The target is a PEP-CTERM sorting domain-containing protein from a Planctomycetota bacterium.

Target sequence: MRLSMTCLLLVGVLVAGSTEAQTTGFPGFNDYTITGLGSGSTSCTALTFATPVTLNFQISTAGPGRVVYLMASDLPCFPGTFTGFTCQGTTFDLIWTPSFFFTPLPLTGPFGFTGTSLAVPPLLAPFRFSTQCAIIDPGCAGLVLFTQAYEVILI

Starting binder sequence: MRQILFEEKEKEKGEELLKEILEEYNAKLIESMPPFSHYKGILDGKKANILAVRAKDFIHILIIEQ

Modelled complex:
Amino acid sequence: MRLSMTCLLLVGVLVAGSTEAQTTGFPGFNDYTITGLGSGSTSCTALTFATPVTLNFQISTAGPGRVVYLMASDLPCFPGTFTGFTCQGTTFDLIWTPSFFFTPLPLTGPFGFTGTSLAVPPLLAPFRFSTQCAIIDPGCAGLVLFTQAYEVILI
Amino acid sequence: MRQILFEEKEKEKGEELLKEILEEYNAKLIESMPPFSHYKGILDGKKANILAVRAKDFIHILIIEQ
């Protein structure tokens, strides 16, 4: 990716890992899933749920006692621009709107997990929102690490 | 890490407390990307990162000493 050596180019290709965009740290660390769905390597993946459904927003982090924010927008997910403020080159992939949802989650427990649930009733029409989490990582100079984002489609 | 969360009705109290904390730590703004404002300061020889998170419904102040 950035280095001139052949071995380093091969490592860089393996770290980039796939043709998919990397959005967060390592899979299984600093990771965001919704009701068991999602990918640690791709941002803005569409996740579709038939209603009624209970959405379980689940976040794993690198350690206990971490602050995590759950965010949601009523506009489509849009890959963000790196600002230099964030950890590991992660980007904010949501679009700010007046109805932007933003809330802290419980601090991560002993194994680095936190989450919340939303019970969605039967809907009369499809509804779409985008969502992403922000993790506050005290081990990183930028403090803020964004997880992968998702498009959530309720039908 | 210390955290203080002020709900919507008490956001003014949160802003006042943040001002006091920033003065106490002699803290300087490092980066502001709404809703996040990141400050660095020092109190009693201990370096600290201070993060202010401002949303419609709350202000959340995080103090992370090194």

All structures and changes in binding described here are computed predictions, not measurements.

The first design carries V53I, in the binder's fourth strand, and is expected to reduce affinity sharply. Val53 rests against the target's Tyr69 and Phe102, and isoleucine reaches the same residues, so the contacts alone do not explain the loss. One possibility is that valine already fills the space beneath these rings, leaving no room for an extra carbon. The starting sequence remains the baseline.

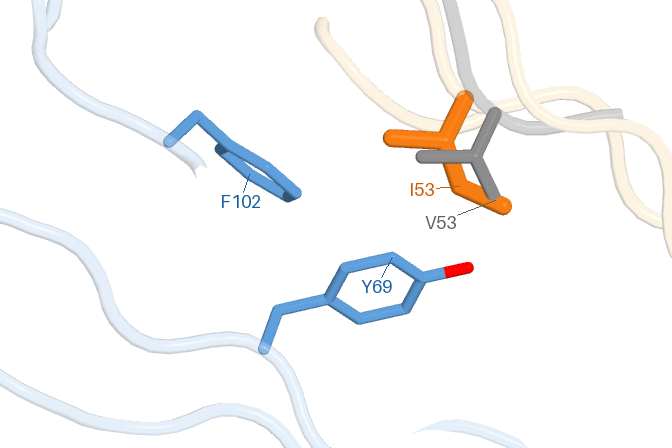
V53I beside the target's Tyr69 and Phe102, with the old side chain in gray, the new one in orange and target residues in blue. Only one of the repeated predictions is pictured each time, with dashes for its possible hydrogen bonds; the description keeps to bonds found in a majority of the models.

L51H, on the same strand, is predicted to reduce affinity. Leu51 sits in an aliphatic patch formed by the target's Ile136, Leu143 and Val144, whereas histidine leaves that patch and touches only Gly142. The binder's His38 and Asn49 also lose hold of target Leu143. A polar ring is probably a poor substitute for leucine on a surface with no side chains to satisfy its nitrogens.

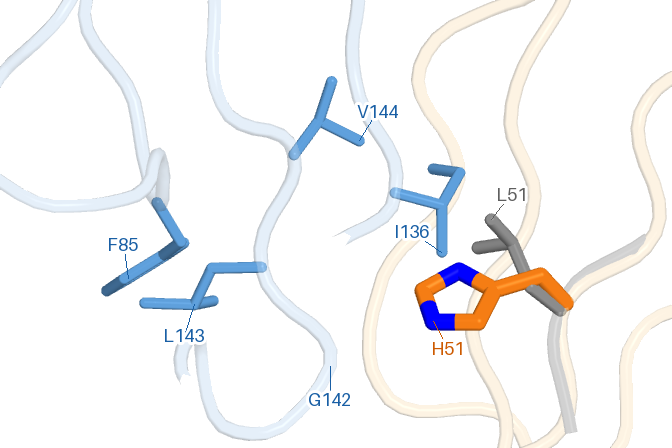
L51H with the target's Phe85, Ile136, Gly142, Leu143 and Val144.

With Q3R, in the first strand, expected affinity falls steeply. Gln3 only grazes the target's Val67 and Leu107, yet the arginine variant cannot be placed on the target with any confidence. A long, charged side chain may be unwelcome beside those hydrophobic residues, but without a reliable complex that is only a guess.

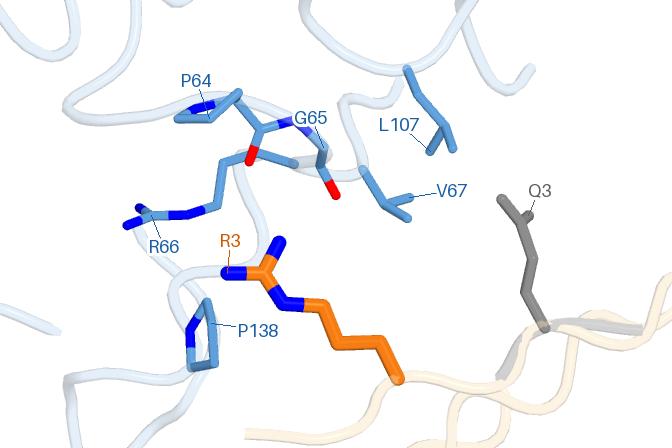
Q3R, laid onto the baseline's pose, near the target's Gly65, Arg66, Val67, Leu107 and Pro138.

A large reduction in affinity is expected from L62T, in the fifth strand. Leu62 lies against the target's Val67 and Ile136, and with threonine there the predicted binding mode becomes uncertain. Threonine is shorter and brings a hydroxyl into a greasy spot, so it plausibly gives up packing while burying a polar group without a partner.

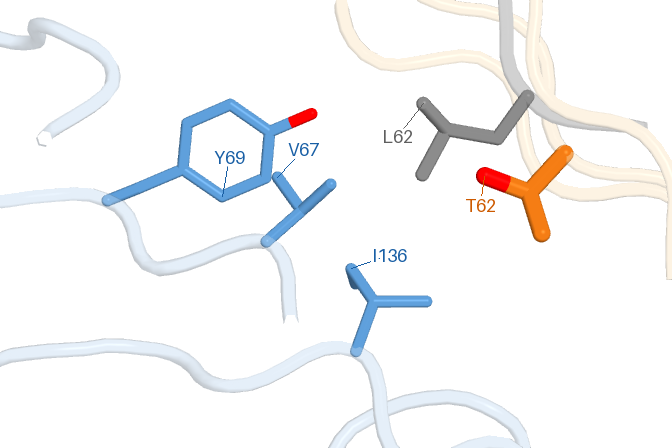
L62T with the target's Val67, Tyr69 and Ile136.

The next design, F36R, is expected to reduce affinity. Phe36, in the third strand, is surrounded by the target's Tyr69, Phe85, Phe102, Ala134, Val144 and Phe146, and arginine keeps only Val144. The binder's Glu31 also slips off target Phe85, while its Gln3 and Leu5 pick up contacts elsewhere. The likely cost is that a largely aromatic pocket loses the ring that filled it and is offered a charge instead.

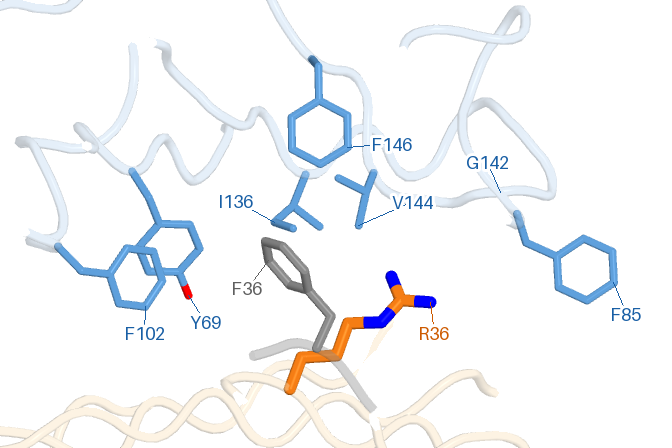
F36R among the target's Tyr69, Phe85, Phe102, Ile136, Val144 and Phe146.

K56P, in the loop between the fourth and fifth strands, is expected to enhance affinity. Lys56 does little more than brush the target's Pro98, but proline nestles against Trp96, Pro98, Phe100 and Phe102. Its compact nonpolar ring suits aromatic faces, and its restricted backbone may also steady the loop. Smaller shifts accompany it, with the binder's His60 reaching target Pro104 and its Phe36 parting from target Tyr69. This design becomes the baseline.

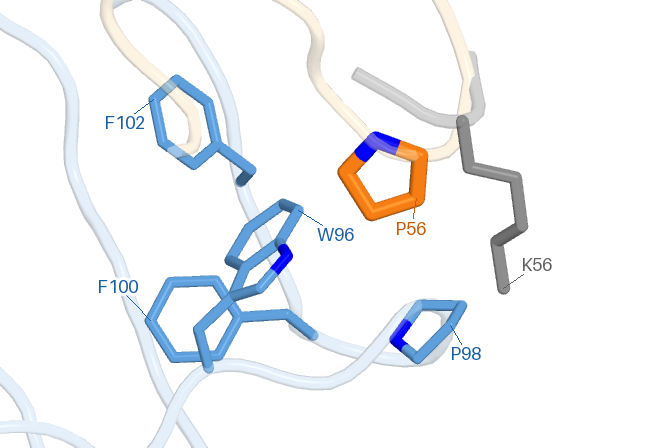
K56P with the target's Trp96, Pro98, Phe100 and Phe102.

On that background, N49D in the fourth strand is predicted to reduce affinity. Asparagine and aspartate are nearly the same shape, and both touch the target's Leu143, so the direct contact offers no explanation. The new negative charge may be costly to shield from water next to a leucine. Farther away, the binder's Pro56 loses target Pro98 and Phe100, which could also contribute.

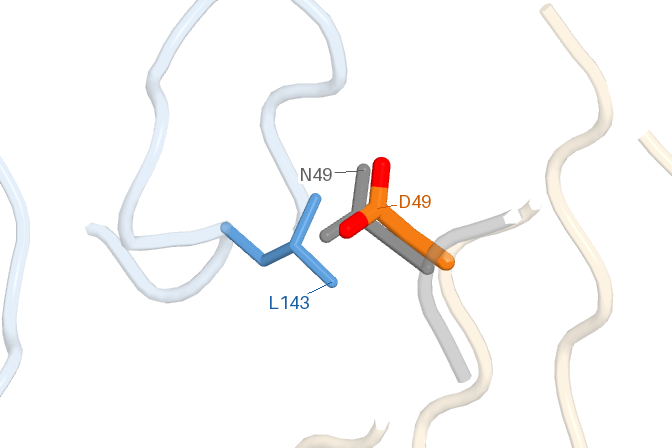
N49D next to the target's Leu143.

Returning to position 62, L62I is expected to enhance affinity. In the current baseline Leu62 touches only the target's Ile136, and isoleucine reaches Val67 as well. The binder's Leu5 also settles onto target Val67, and its His38 onto target Phe85. Isoleucine branches at the beta carbon, which suits a strand, but so does threonine. The comparison suggests that this site needs a sizeable, fully nonpolar side chain, with branching a refinement at most. The baseline now carries K56P and L62I.

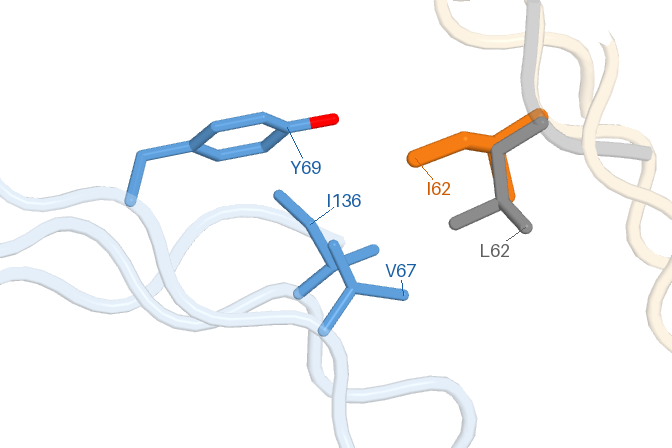
L62I with the target's Val67, Tyr69 and Ile136.

L51F is expected to reduce affinity substantially. Phenylalanine keeps the target's Leu143 and Val144 but trades Ile136 for Phe85. Around it, the binder's Phe36 loses target Val144, and its Glu31 loses a hydrogen bond that the baseline makes to the backbone of target Phe85. The bulkier ring seems to disturb its neighbors. Since histidine also gave up Ile136, this site appears to prefer leucine's branched aliphatic shape to a flat ring, polar or not.

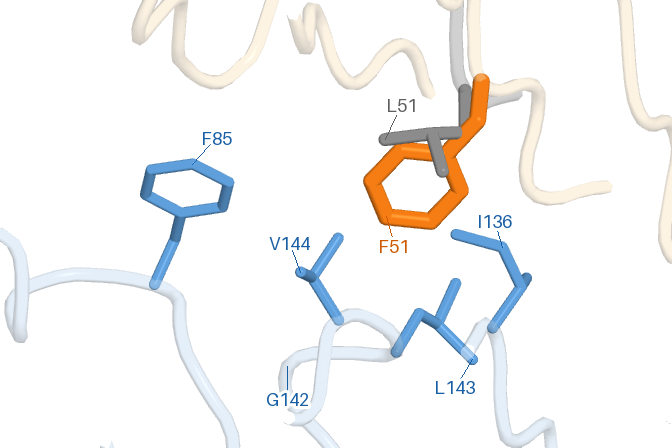
L51F with the target's Phe85, Ile136, Gly142, Leu143 and Val144.

For F58K, in the fifth strand, the prediction is a major drop in affinity. Phe58 lies across the target's Tyr69, Phe102 and Pro104. Lysine stays with Phe102 and forms a hydrogen bond to its backbone, but lets go of the others, and the binder's Pro35 and Phe36 both lose contact with target Phe102. An added hydrogen bond apparently cannot pay for the broad nonpolar surface that the ring covered.

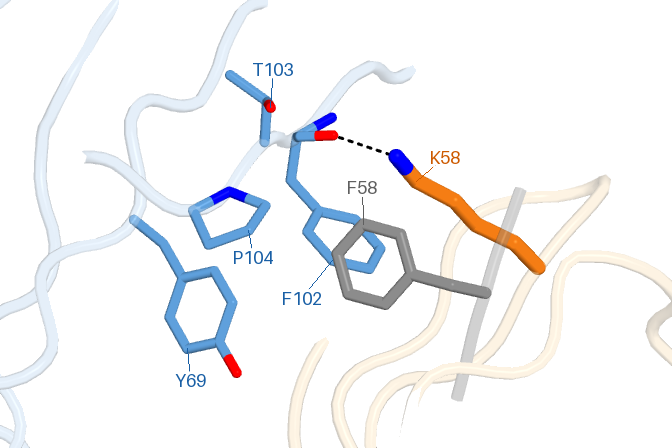
F58K with the target's Tyr69, Phe102, Thr103 and Pro104.

P35Y, in the loop leading into the third strand, is expected to enhance affinity. Pro35 touches the target's Trp96 and Phe102, and tyrosine keeps both while extending to Phe92 and Phe100. This aromatic cluster evidently has room for a larger ring, which probably buries more of it. Nearby, the binder's Pro34 gains target Phe82 and its Ile30 gains target Phe85, although its Pro56 gives up target Trp96. P35Y joins K56P and L62I in the baseline.

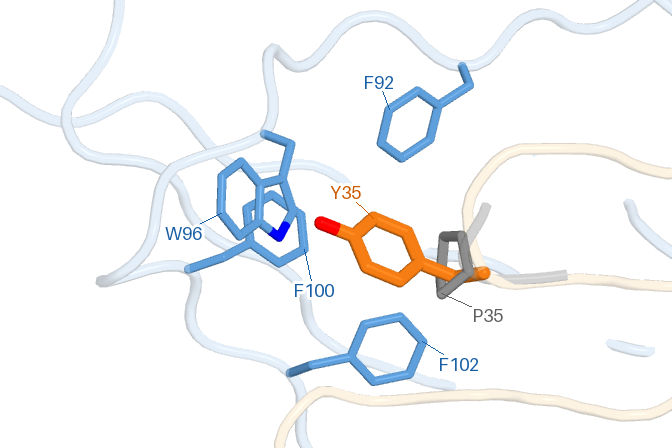
P35Y among the target's Phe92, Trp96, Phe100 and Phe102.

The design with V53F is expected to reduce affinity greatly. Phenylalanine retains valine's partners on the target, Tyr69 and Phe102, and adds Ile136. However, the binder's Ile30 and Glu31 come away from the target's Gly84–Phe85 loop, and the hydrogen bond to its backbone breaks. Together with V53I, this suggests a tight space in which extra bulk prevents the binder from seating properly, even when the side chain itself touches more of the target.

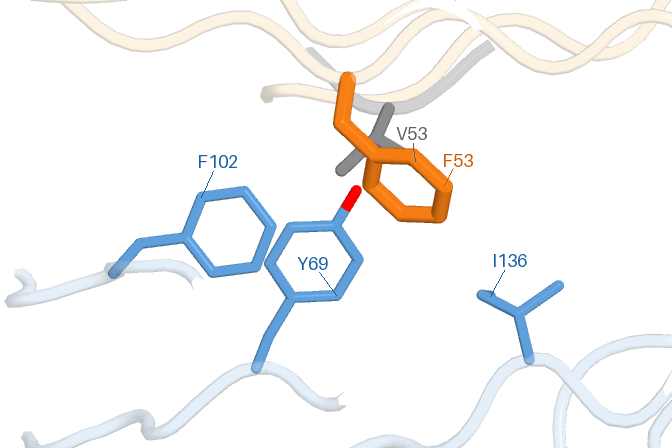
V53F with the target's Tyr69, Phe102 and Ile136.

Affinity is also expected to be reduced by E31Q, in the second strand. Glu31 leans on the target's Gly84 and Phe85 and hydrogen-bonds to the Phe85 backbone. Glutamine preserves that bond and the Phe85 contact but loses Gly84, while the binder's Ile30 and Met33 lose target Phe85 and Phe146, respectively. The carboxylate may hold this edge in a better geometry than the amide does, though the contacts do not show why.

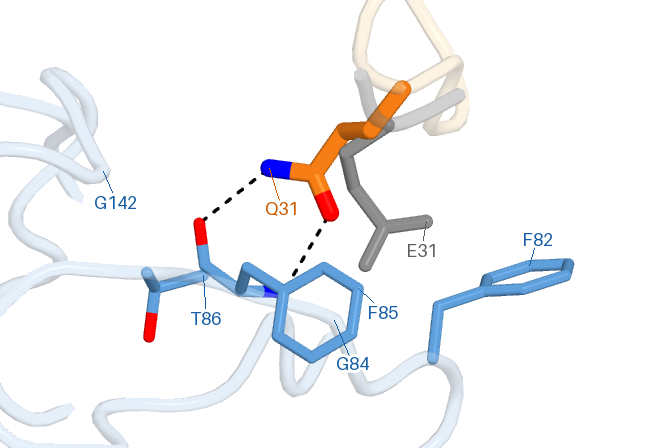
E31Q with the target's Phe82, Gly84, Phe85 and Thr86.

F36L brings a severe reduction in expected affinity. In this baseline Phe36 is enclosed by the target's Tyr69, Met71, Phe102, Ala134, Val144 and Phe146, whereas leucine merely skims Phe85 and Phe102. Being hydrophobic is therefore unlikely to be enough here. Neither leucine nor arginine reproduces the original packing, which points to the size and flat shape of the aromatic ring as what this pocket needs.

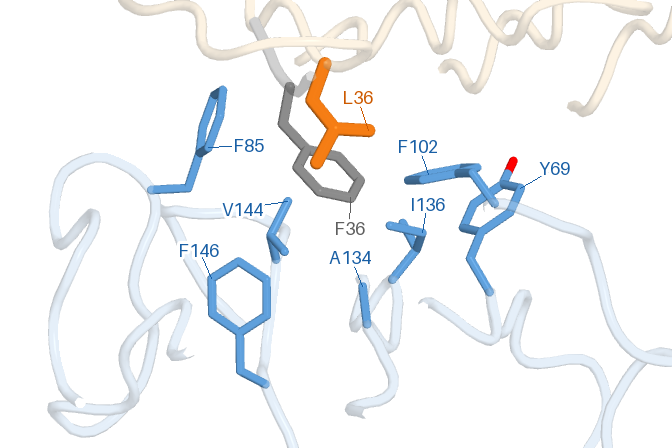
F36L with the target's Tyr69, Phe85, Phe102, Ala134, Val144 and Phe146.

With M33Y, in the second strand, affinity is predicted to be much reduced. Met33 fits against the target's Thr86, Val144 and Phe146, and tyrosine exchanges Thr86 for Phe82 while keeping the rest. The binder's Glu31 then loses target Gly84 and its hydrogen bond to the Phe85 backbone, and Pro56 of the binder leaves target Phe102. Flexible methionine can presumably mold itself to a gap that a rigid ring forces open.

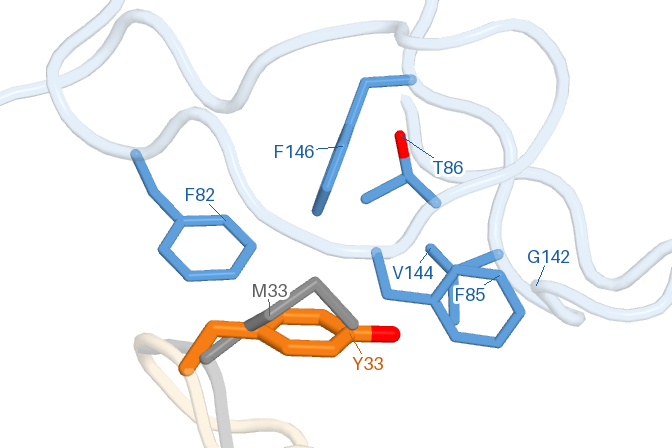
M33Y with the target's Phe82, Phe85, Thr86, Val144 and Phe146.

I30V, also in the second strand, is expected to leave affinity essentially unchanged. Both isoleucine and valine touch the target's Phe85, so the extra carbon seems to contribute little at this position. The baseline keeps Ile30.

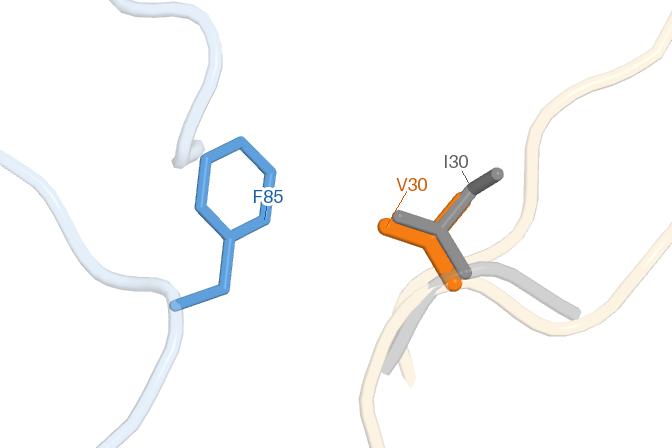
I30V next to the target's Phe85.

The best design of the run combines P35Y, K56P and L62I. Its interface is confidently predicted, and it is expected to bind far more strongly than the starting design.

Final binder sequence: MRQILFEEKEKEKGEELLKEILEEYNAKLIESMPYFSHYKGILDGKKANILAVRAPDFIHIIIIEQ

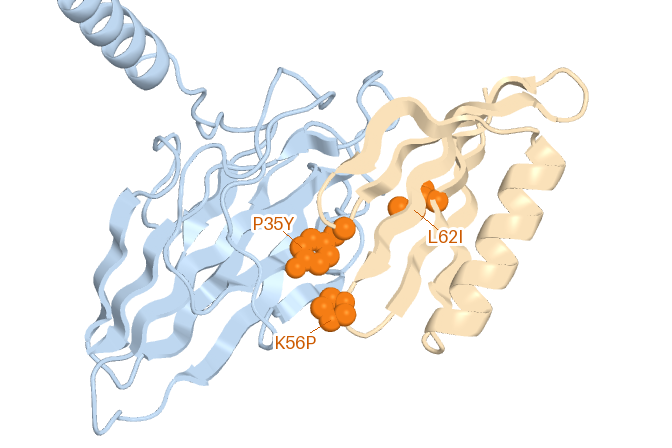
The final complex, with the target in pale blue, the binder in pale orange and the side chains that differ from the start as orange spheres.

What the predictions favor against this target is a closely fitted, mostly nonpolar face. Aromatic rings belong at binder positions 35, 36 and 58, all around the target's Phe102: Tyr35 covers the cluster that includes Phe92, Trp96 and Phe100, Phe36 fills the pocket lined by Tyr69, Val144 and Phe146, and Phe58 spans Tyr69 and Pro104. In the binder's neighboring loop, proline suits position 56 better than lysine does.

Elsewhere, fit appears to matter more than size. The binder does best with a small valine at 53, leucine at 51 against the target's Ile136, Leu143 and Val144, isoleucine at 62 against the target's Val67 and Ile136, and flexible methionine at 33. At the edges, the predictions favor keeping the binder's Glu31, with its hydrogen bond to the target's Phe85 backbone, and neutral residues at 3 and 49, while position 30 accepts isoleucine or valine. They argue against polar or charged side chains on the hydrophobic patches and against shrinking Phe36. They also warn against rings at 33, 51 and 53, which find new contacts of their own but loosen the surrounding interface.